The target was the putative Se/S carrier protein-like domain-containing protein from Klebsiella.

Target sequence: MTEYLFLFHSTVGVVRMRKALQAAGMTFRVKDIPRQLRGGCGLCIYLSCEAGEEQRWVVAGETEAIYRVDEGAFMLLHALPSTTNLTDS

Starting nanobody sequence: QLQLVESGGGLVQPGGSLRLSCEASGFISSISTMGWYRQAPGKQRELVAFIYSLGVTYYADSVKGRFTISRDNAKNTVYLQMNSLRPEDTAIYYCAAYAISSNKVTKYWGKGTPVTVSS

The predicted pose of the binder on its target:
Amino acid sequence: MTEYLFLFHSTVGVVRMRKALQAAGMTFRVKDIPRQLRGGCGLCIYLSCEAGEEQRWVVAGETEAIYRVDEGAFMLLHALPSTTNLTDS
Amino acid sequence: QLQLVESGGGLVQPGGSLRLSCEASGFISSISTMGWYRQAPGKQRELVAFIYSLGVTYYADSVKGRFTISRDNAKNTVYLQMNSLRPEDTAIYYCAAYAISSNKVTKYWGKGTPVTVSS
Repeated sequence: MTEYLFLFHSTVGVVRMRKALQAAGMTFRVKDIPRQLRGGCGLCIYLSCEAGEEQRWVVAGETEAIYRVDEGAFMLLHALPSTTNLTDS
Repeated sequence: QLQLVESGGGLVQPGGSLRLSCEASGFISSISTMGWYRQAPGKQRELVAFIYSLGVTYYADSVKGRFTISRDNAKNTVYLQMNSLRPEDTAIYYCAAYAISSNKVTKYWGKGTPVTVSS
């Protein structure tokens, strides 16, 4: 089991992923985004699953990033564009 | 360095089909996401479709059901199959790739391949 942190482009992504996880009976937590990752307000989702399974929970167009969480450190695994993001990364 | 080379663009009649290809070369082991954007004259560049390394896909509403994105990981190539083309699909189509290094994301662009849908 590996712990992952999901970031979203908007709260729509948080709501959609939470609904999908609840329907599947997954264990997850909705929390404030750690200051280490983003200086502003927002919600993220922590999810524990088998390595490689985390991508199944992507909300297309809303998931912004997925980090692996290891002893309080965050390793960026996936970066995903917004449906309207035309800017640099 | 990562380089993206598009091909397959051209002139096609409405209702026709084209298949775009984009091959990535260089330091490719860090690629997270590949996709297609397009820019019509006088408009902002918009996302068309993207595909993750595990095959999860996204499509803009304007192309859903008509366009199909796919990826050949062995060749580090992404494809865009464009069916039932319409004049409003006329644009320069750009390949994009998102690479991760040292917890930072870098976006790479191809030079673009023009697509014209006209009678």

All structures and binding effects described here were predicted by computation, and none was measured.

## Trial 1: Ile100

The binder was altered by leucine in place of Ile100 in CDR3 (numbered sequentially along the chain). Its predicted grip on the target was greatly loosened. Isoleucine had rested against the target's strand residues Leu76 and His78, whereas the mutant could not be placed reliably. The two side chains are the same size, so isoleucine's branching near the backbone may have mattered. The starting design remained the current lead.

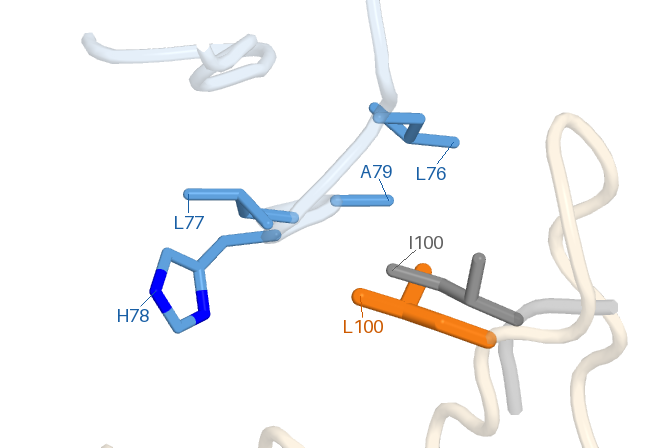
Leucine (orange) in place of Ile100 (gray), with target residues Leu76, Leu77, His78 and Ala79 in blue. These views use one predicted model apiece and draw its polar contacts as dashes; the description keeps to bonds found in a majority of the models.

## Trial 2: Ile100 and Val105

The binder bearing tyrosine in place of Ile100 and asparagine in place of Val105 was predicted to fall far short of the current lead. The original CDR3 pair had made nonpolar contacts with the target's Leu76, His78 and Ala79. No dependable binding arrangement emerged for the mutant. Added bulk or polarity could have been responsible, but the two effects could not be separated.

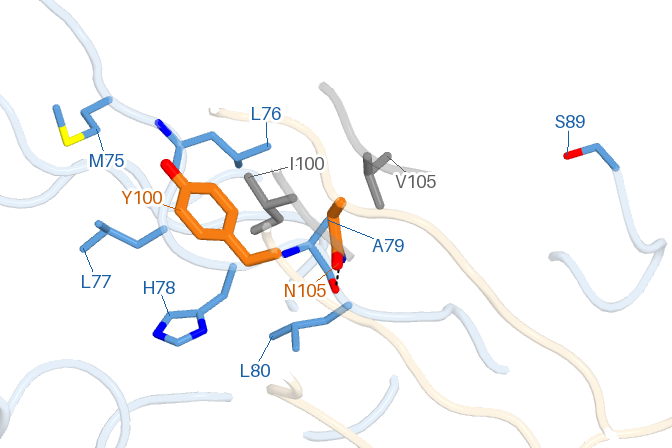
Tyrosine in place of Ile100 and asparagine in place of Val105, with target residues including Leu76, His78 and Ala79.

## Trial 3: Tyr52

With aspartate in place of Tyr52 in CDR2, modelled engagement of the target was essentially unchanged. Tyrosine had lain against the target's Val58 and Leu80, while the short, charged aspartate only grazed Gln55 and Leu80. New contacts from the binder's Leu47 and Tyr98 to the target's Ala79–Pro81 stretch may have compensated. The mutation was not kept.

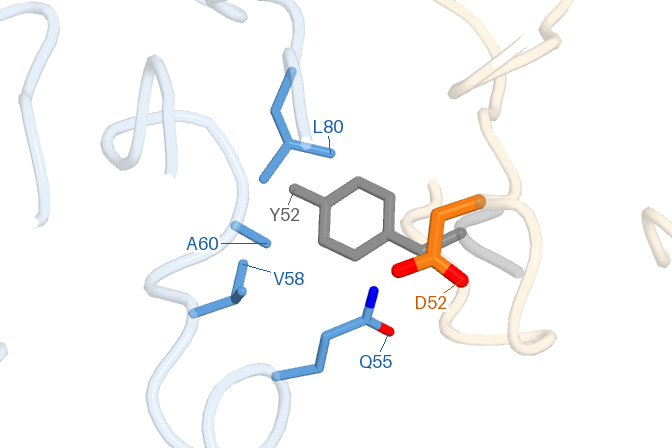
Aspartate in place of Tyr52, with target residues Gln55, Val58, Ala60 and Leu80.

## Trial 4: Tyr52

If isoleucine went in place of Tyr52, the prediction was that the current lead would be outperformed. Isoleucine kept contact with the target's Leu80 and exchanged Val58 for Gln55. The binder's Leu47, Phe50 and Val56 also gained contacts with the target's Pro81, Leu80 and Gln55, respectively. A compact hydrophobic side chain perhaps let its neighbours settle closer. This design became the current lead.

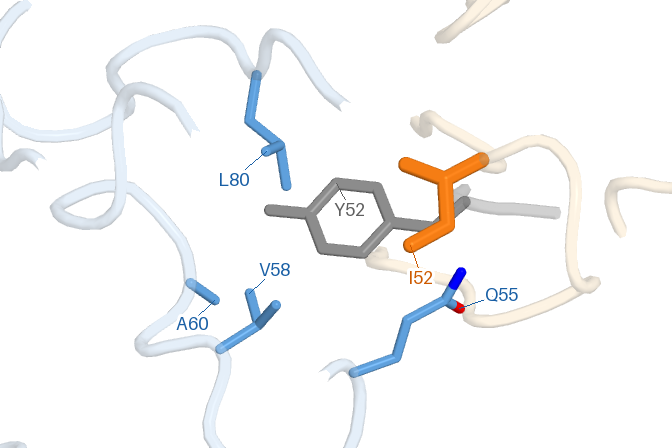
Isoleucine in place of Tyr52, with target residues Gln55, Val58, Ala60 and Leu80.

## Trial 5: Phe50

The binder was given methionine in place of Phe50 in CDR2, and its computed grip loosened. Phenylalanine had covered the target's Leu80 and Pro81. Methionine reached only Pro81, and the binder's Leu47 lost touch with that proline. A flexible chain probably filled this spot less well than a flat ring, and Phe50 stayed.

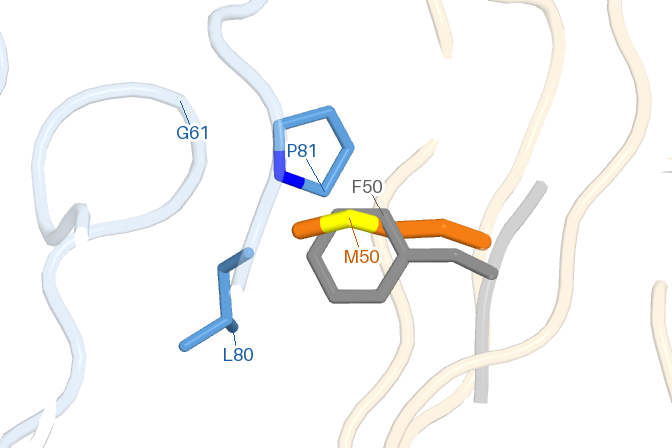
Methionine in place of Phe50, with target residues Gly61, Leu80 and Pro81.

## Trial 6: Ile100 and Lys104

The binder bearing tryptophan in place of Ile100 and tyrosine in place of Lys104 underperformed the current lead by a wide predicted margin. Ile100 had sat against the target's Leu76 and His78, while Lys104 had only brushed Leu76. The mutant gave no trustworthy complex. The earlier trials cast suspicion on position 100, although the tyrosine could also have contributed.

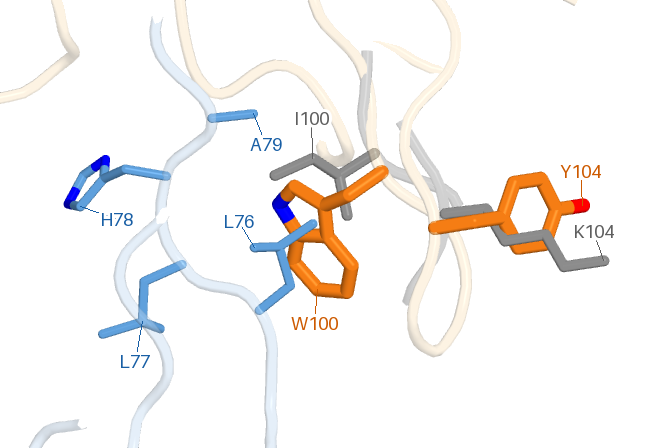
Tryptophan in place of Ile100 and tyrosine in place of Lys104, with target residues Leu76 through Ala79.

## Trial 7: Phe50

Tryptophan in place of Phe50 made no appreciable difference to predicted engagement. The larger ring preserved contact with the target's Leu80 and Pro81 and extended to Ala60. In the binder's framework, Glu46 gained the target's Leu86 while Leu47 lost Pro81. Set beside methionine, this suggested a preference for an aromatic ring, with no reward for extra size. Phe50 was retained.

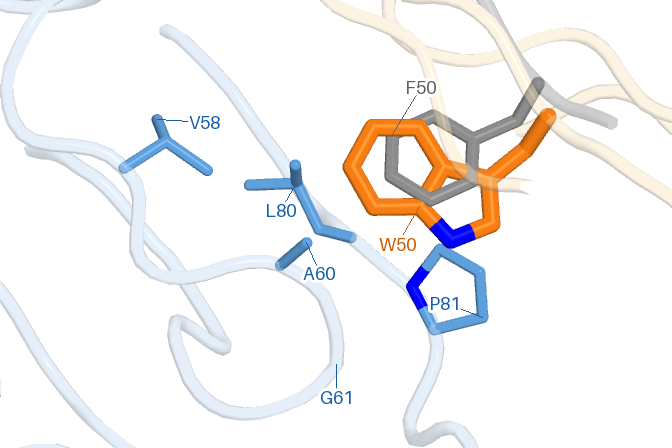
Tryptophan in place of Phe50, with target residues including Ala60, Leu80 and Pro81.

## Trial 8: Phe50 and Asn103

With methionine in place of Phe50 and isoleucine in place of Asn103, the current lead was expected to remain by far the better binder. Asn103 in CDR3 had hydrogen-bonded to the target's backbone at Phe74 and Leu76, which an isoleucine side chain cannot do. The mutant's position on the target was uncertain. Methionine alone had cost less, so losing those bonds plausibly deepened the damage.

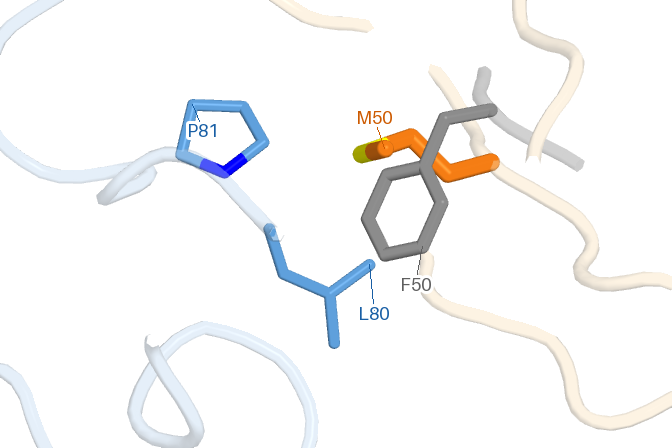
Methionine in place of Phe50, with target residues Leu80 and Pro81.

## Trial 9: Thr33 and Tyr58

The binder was altered by isoleucine in place of Thr33 in CDR1 and phenylalanine in place of Tyr58 in CDR2. Its modelled hold weakened. Position 33 traded a hydrogen bond to the target's Ala79 backbone for nonpolar contact with Leu80 and Pro81. The binder's Ser32 also released that backbone, bonding to the target's His78 instead. Phenylalanine kept tyrosine's contacts with the target's Ala60 and Thr83, so the lost backbone bonds seemed the likelier cause, though neither mutation was tried alone.

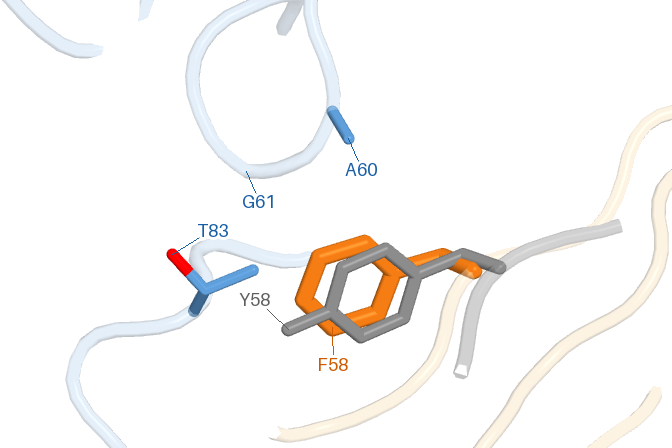
Phenylalanine in place of Tyr58, with target residues Ala60, Gly61 and Thr83.

## Trial 10: Ser32

The binder bearing asparagine in place of Ser32 in CDR1 was predicted to perform like the current lead. Asparagine preserved the hydrogen bond to the target's Ala79 backbone and added others to the Leu77 backbone and His78, but the binder's Phe50 lost the target's Leu80. Polar groups must shed water to pair up, which may also explain why extra bonds brought no benefit. Ser32 stayed.

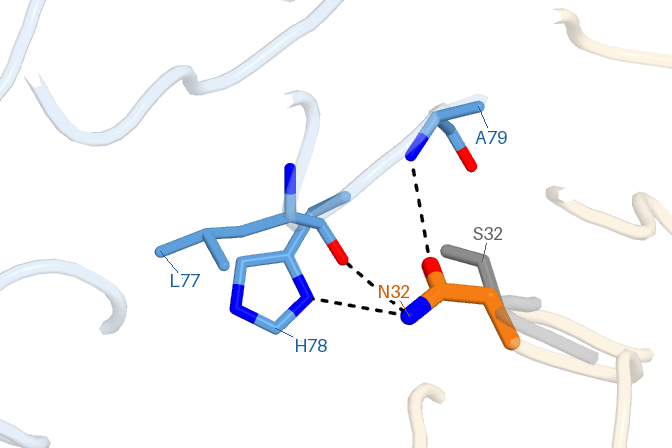
Asparagine in place of Ser32, with target residues Leu77, His78 and Ala79.

## Trial 11: Val56 and Tyr58

The outcome of tyrosine in place of Val56 and tryptophan in place of Tyr58, both in CDR2, was a large improvement in predicted engagement. Valine had met only the target's Gln55. Tyr56 lay against both Gln55 and Val58, and its backbone hydrogen-bonded to Gln55. Trp58 kept the contacts with the target's Ala60 and Thr83.

Nearby, the binder's Leu54 gained the target's Gly52 and Glu54, and contact with the target's His78 passed from Ile100 to Ile52. The larger rings may have seated CDR2 more fully, but neither could be credited alone. Both mutations joined Ile52 in the current lead.

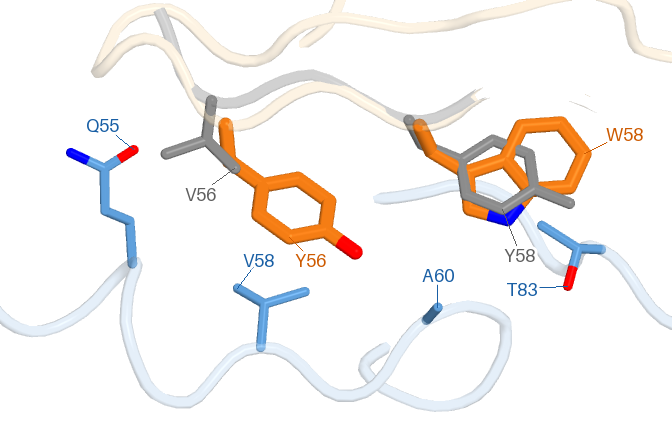
Tyrosine in place of Val56 and tryptophan in place of Tyr58, with target residues Gln55, Val58, Ala60 and Thr83.

## Trial 12: Tyr98 and Ile100

If leucine went in place of Tyr98 and methionine in place of Ile100, the current lead was predicted to be much the stronger binder. In CDR3, Tyr98 had spanned the target's Ala79, Leu80 and Pro81, and Ile100 had met Leu76. No reliable complex was obtained, leaving it unclear whether losing the ring, the branched side chain or both was responsible.

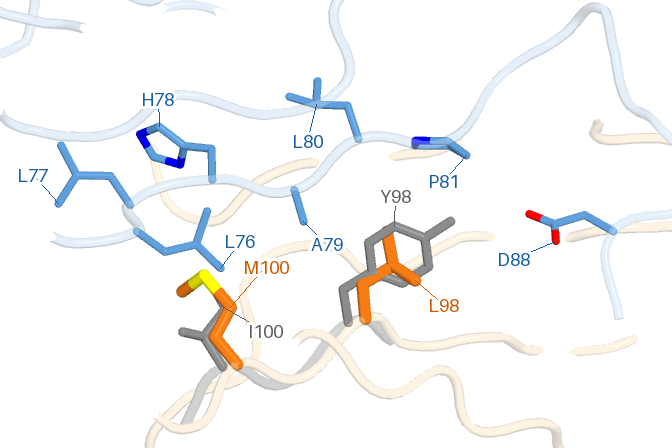
Leucine in place of Tyr98 and methionine in place of Ile100, with target residues Leu76 through Pro81 and Asp88.

## Trial 13: Tyr98

The binder received arginine in place of Tyr98, and its predicted grip slackened. Arginine still ran along the target's Ala79, Leu80 and Pro81 and added a salt bridge to Asp88. Elsewhere, the binder's Ile100 regained the target's His78 while Leu54 lost Glu54. A charge pair near the end of the target chain apparently could not make up for the aromatic face.

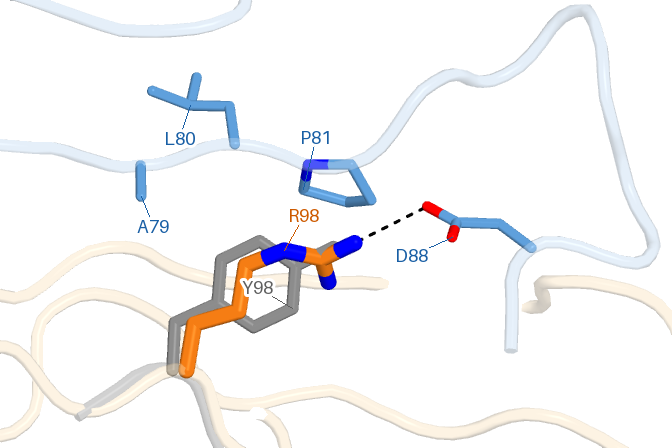
Arginine in place of Tyr98, with target residues Ala79, Leu80, Pro81 and Asp88.

## Trial 14: Leu54 and Tyr56

The binder bearing glutamine in place of Leu54 and alanine in place of Tyr56 trailed far behind the current lead in computed binding. Glutamine hydrogen-bonded to the target's Glu54 and His78 but lost Gly52, while alanine scarcely reached Gln55 and missed Val58. Both positions lost their backbone bonds to Gln55. The binder's Ile52 and Tyr98 also parted from the target's His78 and Leu80, respectively. The new polar bonds seemed a poor exchange for the close fit of CDR2.

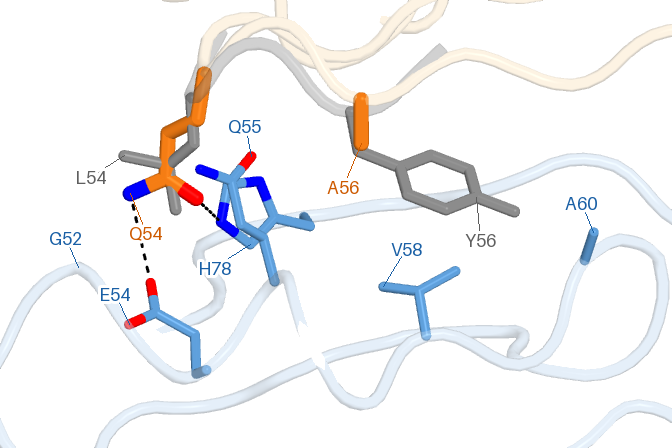
Glutamine in place of Leu54 and alanine in place of Tyr56, with target residues including Glu54, Gln55, Val58 and His78.

## Trial 15: Ser53

Alanine in place of Ser53 in CDR2 left predicted engagement about where it was. Serine had only skimmed the target's His78, and alanine made no consistent contact, so the hydroxyl probably contributed little. The mutation was not carried forward.

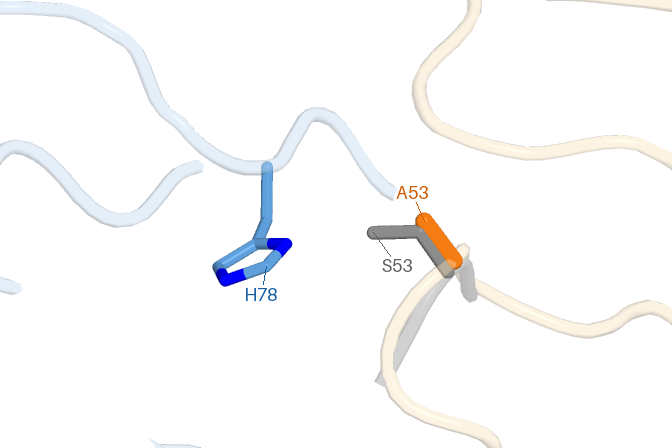
Alanine in place of Ser53, with target residue His78.

## Trial 16: Tyr98

With histidine in place of Tyr98, the current lead was expected to remain the better binder. Histidine touched the target's Ala79 and Pro81 and added a hydrogen bond to the Ala79 backbone, but no longer reached Leu80. The smaller, more polar ring presumably covered this nonpolar stretch less well.

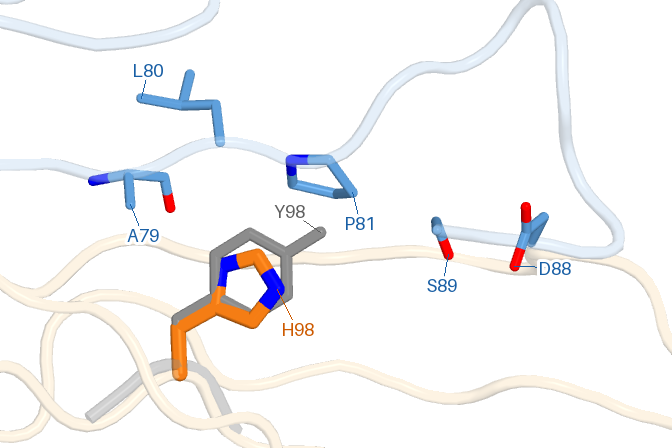
Histidine in place of Tyr98, with target residues including Ala79, Leu80 and Pro81.

## Trial 17: Leu54

The binder was altered by histidine in place of Leu54. Its modelled grip was thereby loosened. Leucine had fitted against the target's Gly52, Glu54, Gln55 and His78. Histidine kept only Gln55 and His78, bonding to Gln55 through its side chain instead of its backbone. The polar ring seemed a poorer fit, and a new contact between the binder's Glu46 and the target's Leu86 did not offset the loss.

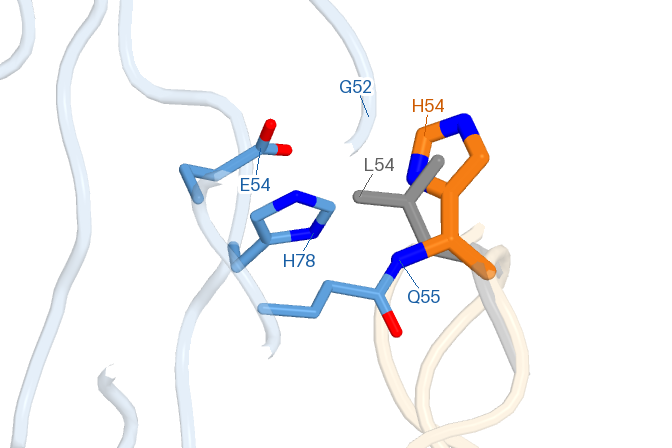
Histidine in place of Leu54, with target residues Gly52, Glu54, Gln55 and His78.

## Trial 18: Tyr98

The binder bearing phenylalanine in place of Tyr98 roughly matched the current lead in predicted binding. Contacts with the target's Ala79, Leu80 and Pro81 all survived. Together with arginine and histidine, this suggested that the six-membered ring mattered and the hydroxyl was dispensable. Tyr98 was retained.

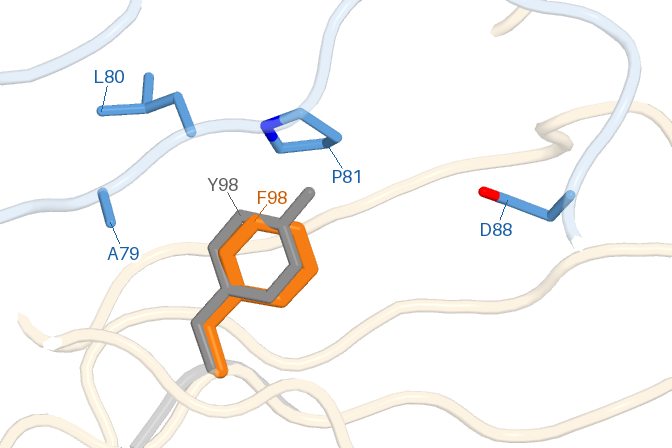
Phenylalanine in place of Tyr98, with target residues Ala79, Leu80, Pro81 and Asp88.

## Trial 19: Leu54

The outcome of tyrosine in place of Leu54 was a large loss in predicted engagement. Tyrosine kept the contacts with the target's Glu54, Gln55 and His78 and the backbone bond to Gln55, giving up only Gly52. The ring may have been too bulky, but the contacts alone did not explain so steep a drop.

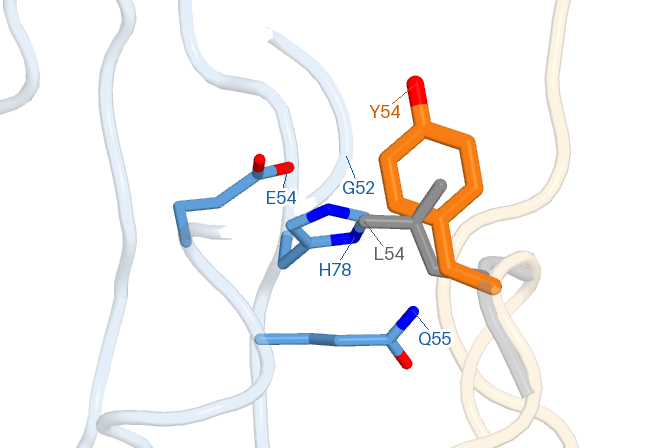
Tyrosine in place of Leu54, with target residues Gly52, Glu54, Gln55 and His78.

## The resulting design and the target's preferences

The best design overall came from trial 11 and carried isoleucine in place of Tyr52, tyrosine in place of Val56 and tryptophan in place of Tyr58. It was predicted to bind far better than the starting nanobody, with moderate confidence in the modelled interface.

Final sequence: QLQLVESGGGLVQPGGSLRLSCEASGFISSISTMGWYRQAPGKQRELVAFIISLGYTWYADSVKGRFTISRDNAKNTVYLQMNSLRPEDTAIYYCAAYAISSNKVTKYWGKGTPVTVSS

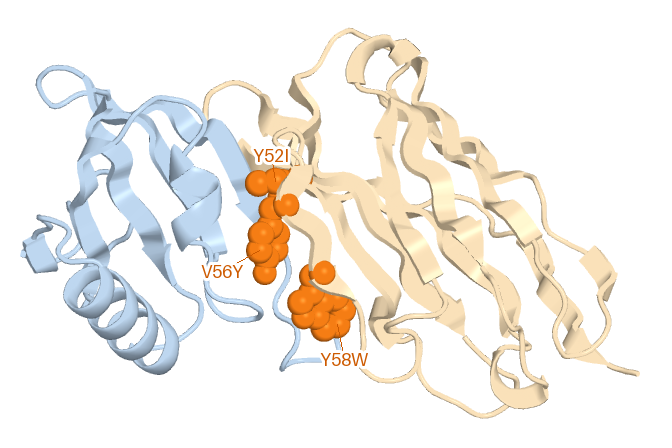
The whole final complex, with the target in pale blue, the binder in pale orange and the side chains that differ from the start as orange spheres.

The predictions favored a binder that followed the target from Phe74 to Pro81, pairing with its backbone and covering its nonpolar side chains. Small polar residues at binder positions 32, 33 and 103 supplied the hydrogen bonds. The cover came from phenylalanine or tryptophan at 50, tyrosine or phenylalanine at 98, and isoleucine at 100. The gains came in CDR2, around the target's Gln55, Val58 and Ala60, where the preferred combination was a compact hydrophobic residue at 52, the original leucine at 54, and large aromatics together at 56 and 58.

The predictions argued against replacing the binder's Ile100, even with leucine, putting histidine or tyrosine at 54, or using flexible or more polar side chains at 50 and 98. Removing the hydrogen-bonding groups at 33 and 103 also looked unfavorable, though only paired mutations tested this. Extra hydrogen bonds or a salt bridge brought no predicted gain when close packing was given up in exchange.